Designing a nanobody against a DUF2185 domain

This site on a DUF2185 domain-containing protein from Comamonadaceae poses a mixed chemical problem. Its strands offer small hydrophobic side chains and backbone polar groups, while the surrounding loops and helices carry several acids and an arginine. A binder must cover the greasy surface without burying polar groups unpaired.

Target sequence: MTWNFLQPRNLAVITTNRVVAGENEVLHVSHDEDDGGWQFLDGAAFAEADALVVGLGRMIDSDPTLAELADLPEGFVAKRRSKSDAWVRERRV

Starting nanobody: QVQLVESGGGLVQAGGSLRLSCAASGSILSISSVGWYRQAPGKQRELVAAILYRGRMLYADSVKGRFTLSRDNAKNTVYLQMNSLKPEDTAVYYCNVDYEESYWGQGTQVTVSS

Structure prediction before any mutation:
């Protein structure tokens, strides 16, 4: 398998318990300019209690469609309506 | 394969302090994030604090300013210093490392009495 991210597989990223449980899809991804960190979220309302810190490789292995975002620059977000829809990228203001 | 062991829990009066430890097998902590989570009876497990990439520290609002993370790579151990403890902090505390698979410790009980 080809790893296309600049970050290593063990990079700590933020997601939610519902995403990891397979209940919700990843629909919102951000690559933060503050620290170069990544968030993989379902776009729903999100409480601190729902946050999980997981390895980047686990996210990509569980949903290979996220690999398309390997070149998402710091300061950008990507959003989609569903797992079968294309990502729309935009700079976070 | 990673094994995590939490320690340092116990009974303490409100306003007191405890230091939790999460010791890991191997060198996984030097390249991975560590999260501390807690679960009170009848409640869902919640994130308390985490060490992120490039050493950034994340804290839940309920513990910010009172809890401090630190890492000792020589001992392959992460610490959670808990100050100004409140009865609401009573829970089982778990450490977690996740990169390809999720690894959890057994948990350590923290009880804060008034």
């Amino acid at each position: 398998m080809t790893w296309n991210f600049l970050q290593p597989r063990n990079l700590a990223v933020i997601t939610t318990n519902r995403v990891v449980a397979g209940e919700n899809e990843v629909l919102h991804v951000s690559h933060d300019e503050d620290d170069g960190g990544w968030q993989f979220l379902d776009g729903a309302a999100f409480a601190e209690a729902d946050a999980l810190v997981v390895g980047l490789g686990r996210m990509i292995d569980s949903d290979p469609t996220l690999a398309e975002l390997a070149d998402l620059p710091e300061g950008f977000v990507a959003k989609r309506r569903s797992k079968s829809d294309a990502w729309v990228r935009e700079r976070r203001v | 394969q990673v094994q995590l062991v939490e320690s340092g829990g116990g009974l303490v009066q409100a306003g007191g302090s405890l230091r939790l430890s999460c010791a890991a097998s191997g060198s996984i902590l030097s390249i991975s994030s560590v999260g501390w989570y807690r679960q009170a009876p009848g409640k869902q497990r919640e994130l308390v604090a985490a060490i992120l990439y490039r050493g950034r520290m994340l804290y839940a609002d309920s513990v910010k300013g009172r809890f401090t993370l630190s890492r000792d790579n020589a001992k392959n151990t992460v610490y959670l210093q808990m100050n100004s403890l409140k009865p609401e902090d009573t829970a089982v505390y778990y450490c977690n490392v996740d990169y390809e698979e999720s690894y959890w410790g057994q948990g350590t009980q923290v009880t804060v009495s008034s």

Numbering runs sequentially along each chain, not by an antibody scheme. Nothing here is measured in a laboratory: every structure and every outcome is computed. Each design mutates the incumbent, the best nanobody so far, and is compared with it.

1. The CDR2 mutation p.Leu52Phe is predicted to be harmful. The binder's Leu52 rests against target Val53, whereas the phenylalanine variant yields no reliable complex. A rigid aromatic ring may be too bulky here, although no contacts are available to confirm this.

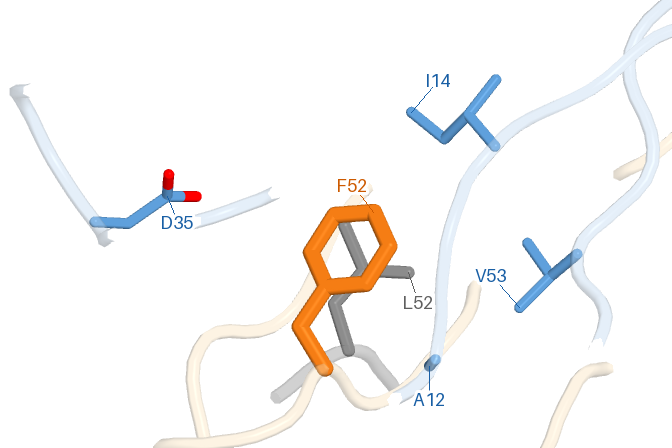
The p.Leu52Phe mutation near target Ile14 and Val53, with the old side chain gray, the new one orange and target residues blue. In every panel, a dashed line is a polar contact in that particular model; only those that persist from model to model count as bonds in the text.

2. With p.Tyr99Glu in CDR3, the ranking is essentially unchanged. Glutamate lies against target Asn10 just as tyrosine does, so the ring appears dispensable. Added contacts elsewhere, with target Gly37, Ala51 and Val54, bring no net benefit, and the incumbent stays.

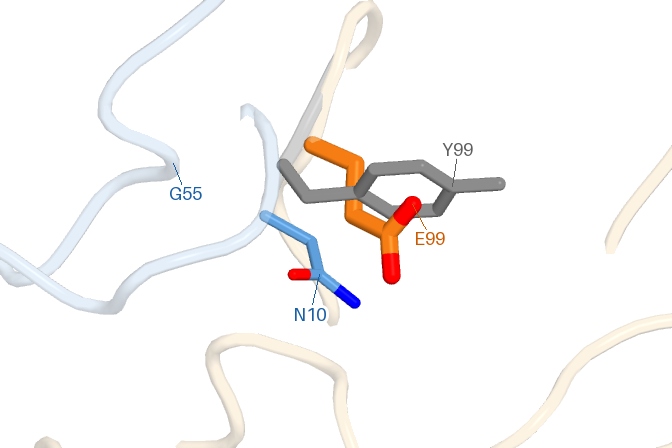
The p.Tyr99Glu mutation with target Asn10 and Gly55.

3. Also in CDR3, p.Asp98Ser is expected to hurt. The binder's Asp98 forms a salt bridge with target Arg58, hydrogen-bonds to the backbone of Gly55 and touches Val54. Serine is shorter and uncharged, and the complex can no longer be modelled with confidence, suggesting that the carboxylate anchors the binder.

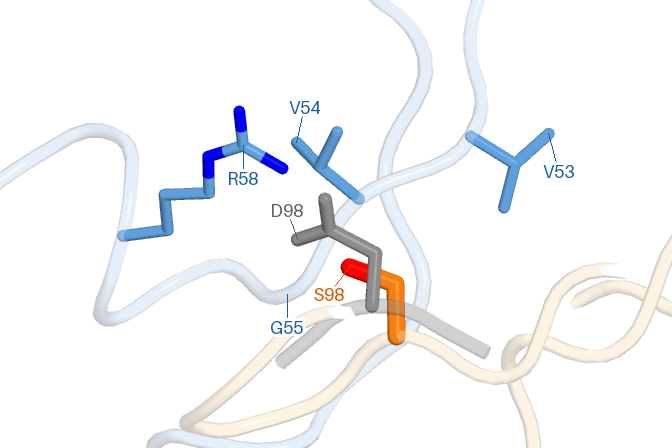
The p.Asp98Ser mutation with target Val54, Gly55 and Arg58.

4. Combining p.Ser32Thr in CDR1, p.Leu52Ile in CDR2 and p.Glu101Pro in CDR3 gives a design that ranks lower. In the incumbent, Ser32 grazes target Asn10, Leu52 meets target Val53, and Glu101 has no lasting partner. No dependable pose emerges. Branching near the backbone or a proline could disturb the loops, but the effects cannot be separated.

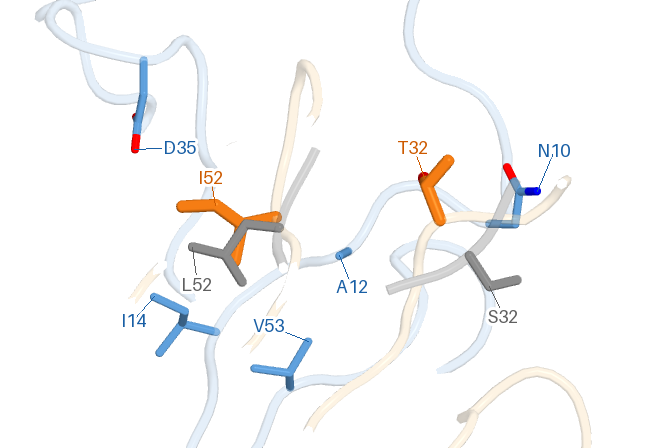
The p.Leu52Ile and p.Ser32Thr mutations with target Asn10, Ile14 and Val53.

5. The design carrying p.Ile28Asp and p.Ser32Asn in CDR1, plus p.Tyr99Phe, is expected to be a weaker binder. The incumbent's Ile28 makes no consistent target contact, while its Ser32 brushes target Asn10 and its Tyr99 leans on it. The mutant's placement is uncertain, and these modest original contacts do not explain why.

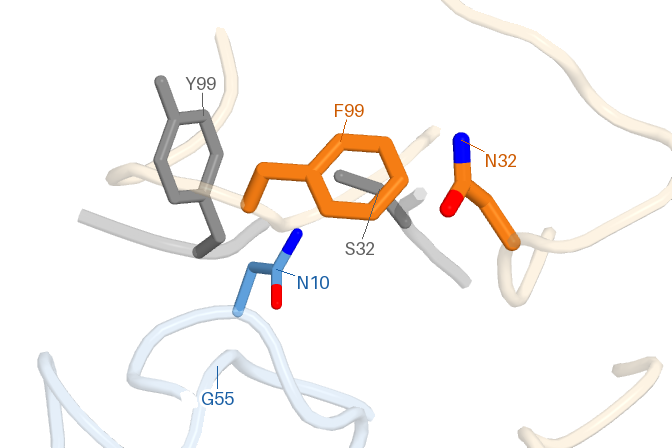
The p.Tyr99Phe and p.Ser32Asn mutations with target Asn10 and Gly55.

6. With p.Leu52Gln and p.Leu58Phe in CDR2, alongside p.Asp98Ile, the modelled interface deteriorates. Again there is no trustworthy pose. The mutations put a polar group where leucine meets target Val53, enlarge a residue skimming target Ile14, and remove the charge paired with target Arg58. That last loss echoes design 3 but is not isolated here.

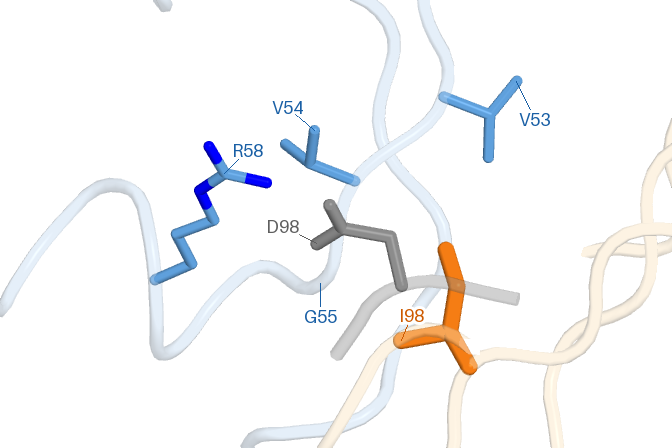
The p.Asp98Ile mutation with target Val54, Gly55 and Arg58.

7. The CDR1 mutation p.Ser33Pro is predicted to be very helpful. Serine touches only target Ala12; proline reaches Asn10, Ala12 and Val54, and the binder's Leu52 now also engages target Ile14. The compact, nonpolar ring plausibly suits this hydrophobic patch while stiffening the loop. This design becomes the incumbent.

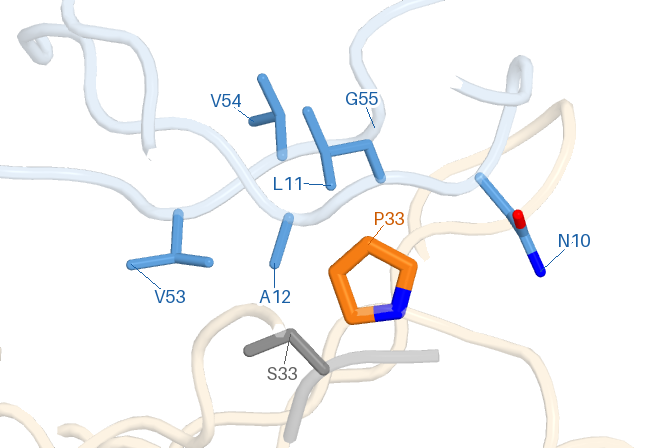
The p.Ser33Pro mutation with target Asn10, Ala12 and Val54.

8. When p.Tyr53Gly and p.Leu58Tyr in CDR2 join p.Ser102Leu in CDR3, the modelled interface improves. The binder's position 53 goes from packing against target Leu11 to skimming Leu11 and Ala12. Its Tyr58 trades leucine's contact with target Ile14 for a hydrogen bond to Glu48. Its Leu102 covers target Val54 and Arg58, where serine only grazes the arginine. Framework Leu47 gains a backbone hydrogen bond with target Glu48, though Pro33 lets go of target Asn10. Better hydrophobic coverage may contribute, but credit belongs to the set, which is carried forward.

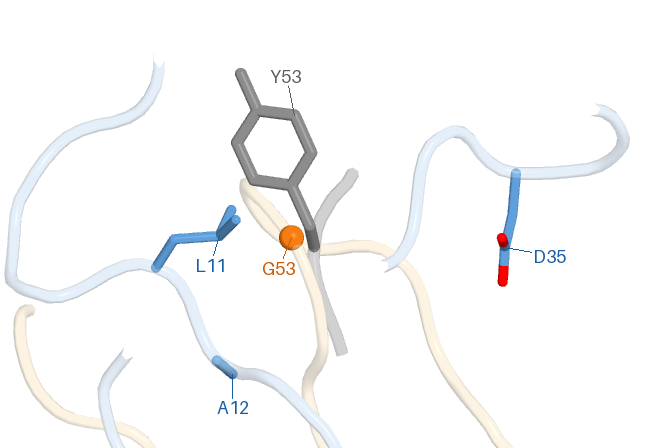
The p.Tyr53Gly mutation with target Leu11, Ala12 and Asp35.

9. A design with p.Pro33Gln, p.Ile51Phe in CDR2 and p.Leu102Ile ranks far lower. Glutamine keeps proline's contacts, which now include target Gly55, and adds a hydrogen bond to the backbone of target Asn10. Phe51, like isoleucine, hardly reaches target Ala12. However, Ile102 loses target Val54, the binder's Leu52 loses target Ala12 and Val53, and framework Glu46 sits near the like charge of target Glu48. The extra hydrogen bond apparently cannot offset the poorer fit.

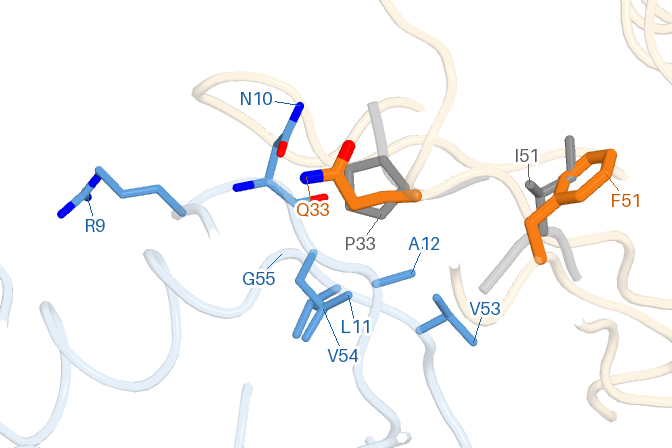
The p.Pro33Gln and p.Ile51Phe mutations with target Asn10, Ala12, Val54 and Gly55.

10. Together, p.Ile31Val in CDR1, p.Asp98Phe and p.Leu102Tyr are expected to hurt badly. Val31 retains the backbone hydrogen bond to target Asn10. Phe98 lies over target Val54, Gly55 and Arg58 but can make neither of aspartate's polar interactions. Tyr102 shifts from target Arg58 toward target Leu52, and the binder's Glu100 loses its backbone hydrogen bond to that arginine. Stripping the arginine of polar partners is a likely cost.

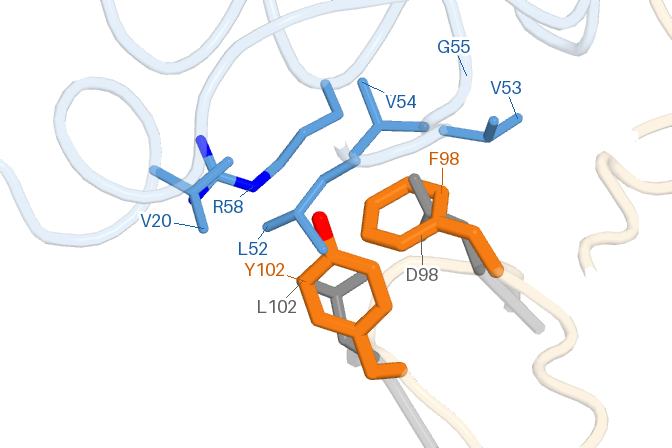
The p.Asp98Phe and p.Leu102Tyr mutations with target Leu52, Val54, Gly55 and Arg58.

11. The CDR2 trio p.Leu52Val, p.Arg56Gln and p.Tyr58Asn yields what is expected to be a stronger binder. Valine keeps only target Ile14, giving up Ala12 and Val53. Gln56 rests on target Asp35 as arginine does, and Asn58 abandons the hydrogen bond to target Glu48, just brushing Ile14. Meanwhile, the binder's Arg54 gains hydrogen bonds to the backbone of target Glu33 and Asp35. Smaller side chains may let CDR2 settle against this acidic loop. All three mutations enter the incumbent.

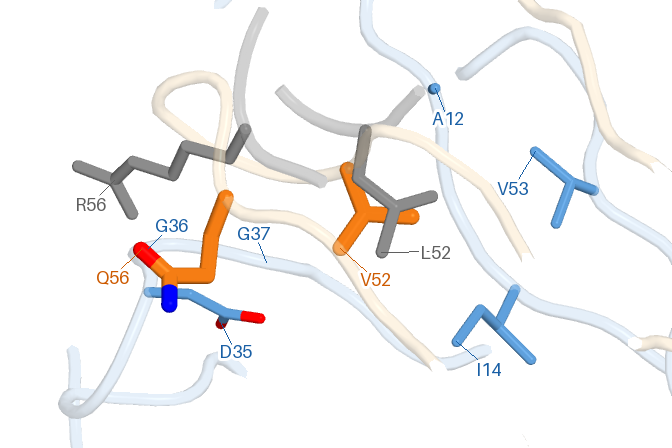
The p.Leu52Val and p.Arg56Gln mutations with target Ala12, Ile14, Asp35 and Val53.

12. Under p.Pro33Val, the modelled interface deteriorates sharply. Valine keeps target Ala12 and Val54 and adds Asn10 and Val53, but leaves Gly55. Farther away, framework Gln44, Glu46 and Leu47 lose contacts with target Glu48 and Ala49, including the backbone hydrogen bond. Hydrophobicity alone seems insufficient: proline's shape and rigidity probably help position the whole binder.

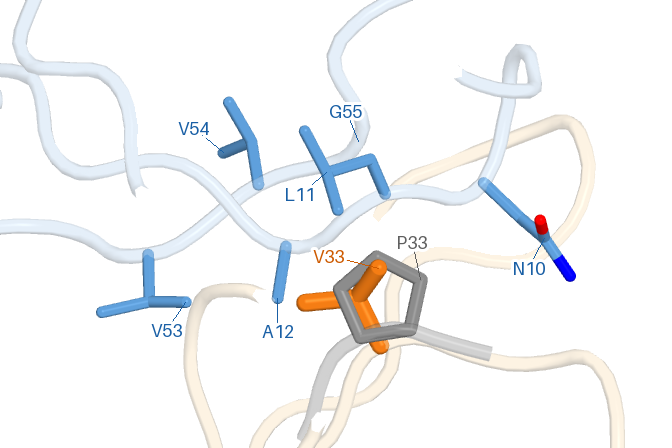
The p.Pro33Val mutation with target Asn10, Ala12, Val53, Val54 and Gly55.

13. The combination of p.Ala50Leu in CDR2, p.Asp98Asn and p.Leu102Lys is predicted to be very harmful. The nanobody docks differently. Leu50 meets target Glu48 and Ala49 instead of Val53. Asn98 leaves target Arg58 to hydrogen-bond with the backbone of target Ala49, Ala51 and Val53, while Lys102 leaves target Val54 and Arg58 for a salt bridge with Asp50. Added bulk and altered charge may both disfavor the original pose.

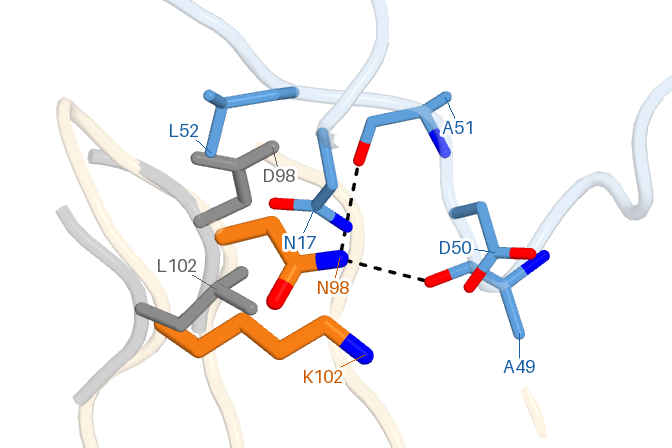
The p.Asp98Asn and p.Leu102Lys mutations with target Asn17, Ala49, Asp50 and Ala51, with the old binder overlaid on the new pose.

14. On its own, p.Ile31Tyr is predicted to be harmless. Either residue hydrogen-bonds to target Asn10 through its own backbone, which would explain why the side chain matters little. The incumbent keeps isoleucine.

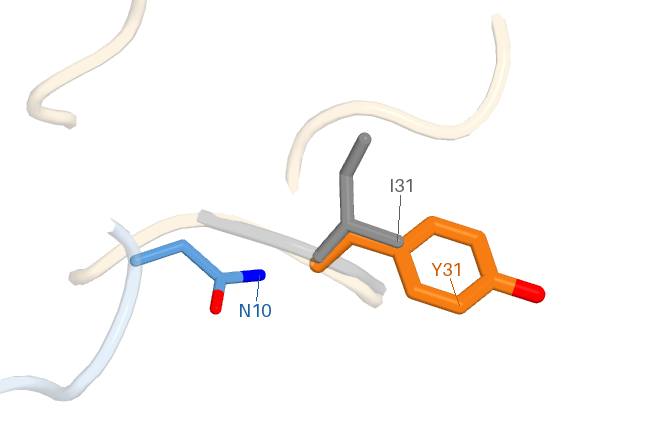
The p.Ile31Tyr mutation beside target Asn10.

15. The single mutation p.Gly53Ser ranks lower. Glycine lightly touches target Leu11, Ala12 and the stretch from Asp35 to Gly37. Serine adds hydrogen bonds to the backbone of target Ala12, Asp35 and Gly37, but the binder's neighboring Arg54 loses its own to target Glu33 and Asp35. Even a small side chain seems to disturb this close approach.

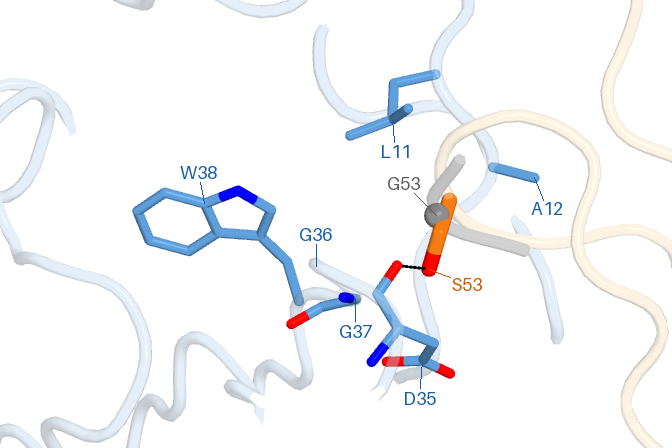
The p.Gly53Ser mutation with target Ala12, Asp35, Gly36 and Gly37.

16. With p.Pro33Met, p.Gly53Ala and p.Glu101Lys, the design is expected to be a much weaker binder. Methionine extends proline's contacts to target Asn10 and Leu11, alanine presses on target Gly36, and Lys101, like glutamate, scarcely reaches target Arg58. The binder's Arg54 again loses its hydrogen bonds to the acidic loop, and its Glu46 nears target Glu48. Designs 12 and 15 make the lost proline and glycine plausible causes.

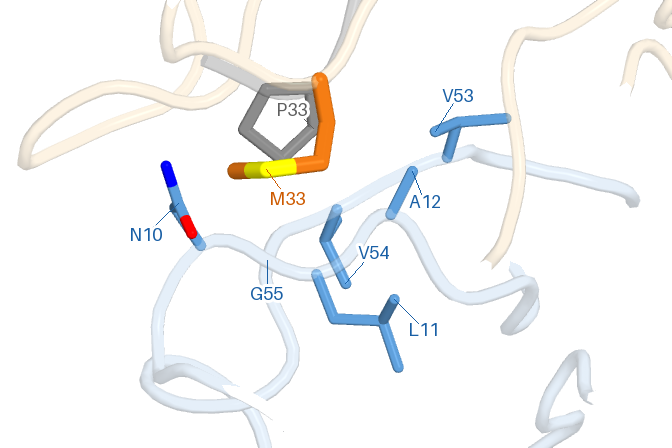
The p.Pro33Met mutation with target Asn10, Leu11, Ala12 and Val54.

17. Introducing p.Gln56Gly leaves the ranking about level. Glutamine lies against target Asp35 and glycine only just reaches it, so this side-chain contact appears to contribute little. The incumbent stands.

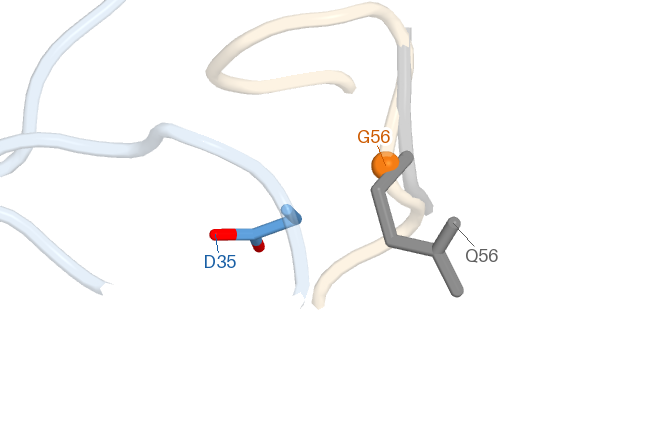
The p.Gln56Gly mutation beside target Asp35.

The best nanobody is design 11, which ranks far above the start and has a confidently predicted interface. Relative to the start, it carries p.Ser33Pro, p.Leu52Val, p.Tyr53Gly, p.Arg56Gln, p.Leu58Asn and p.Ser102Leu.

Final nanobody: QVQLVESGGGLVQAGGSLRLSCAASGSILSISPVGWYRQAPGKQRELVAAIVGRGQMNYADSVKGRFTLSRDNAKNTVYLQMNSLKPEDTAVYYCNVDYEELYWGQGTQVTVSS

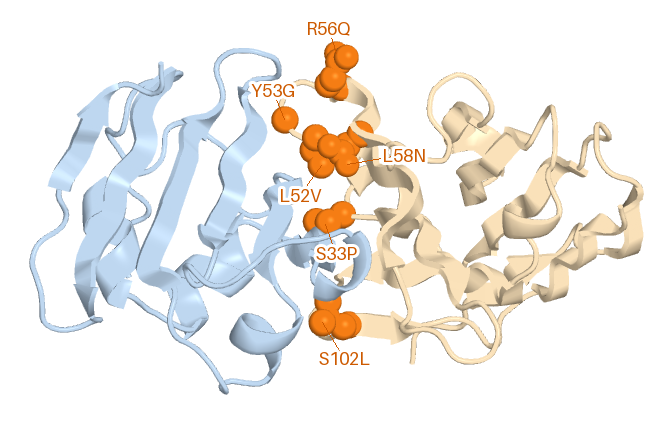
The final complex, with the target pale blue, the binder pale orange and side chains that differ from the start as orange spheres.

For this target, the predictions favor proline at binder position 33, against target Ala12, Val54 and Gly55, and aspartate at 98, paired with target Arg58 and the Gly55 backbone. They favor glycine at 53, which seems to let binder Arg54 grip the acidic loop; in the final model that arginine also forms a salt bridge with target Glu74. Valine at 52 and leucine at 102 supply nonpolar cover for target Ile14 and Val54, although each arrives only in combination. Framework Tyr37, Leu47 and Trp104 complete the interface along the target's stretch from Glu48 to Val53.

Binder positions 31 and 56 tolerate the single substitutions tried, as does 99 in the starting design. The predictions argue against replacing the binder's Pro33 or Asp98, an aromatic ring at 52, a side chain at 53, and gaining local hydrogen bonds at the expense of the neighbors' fit.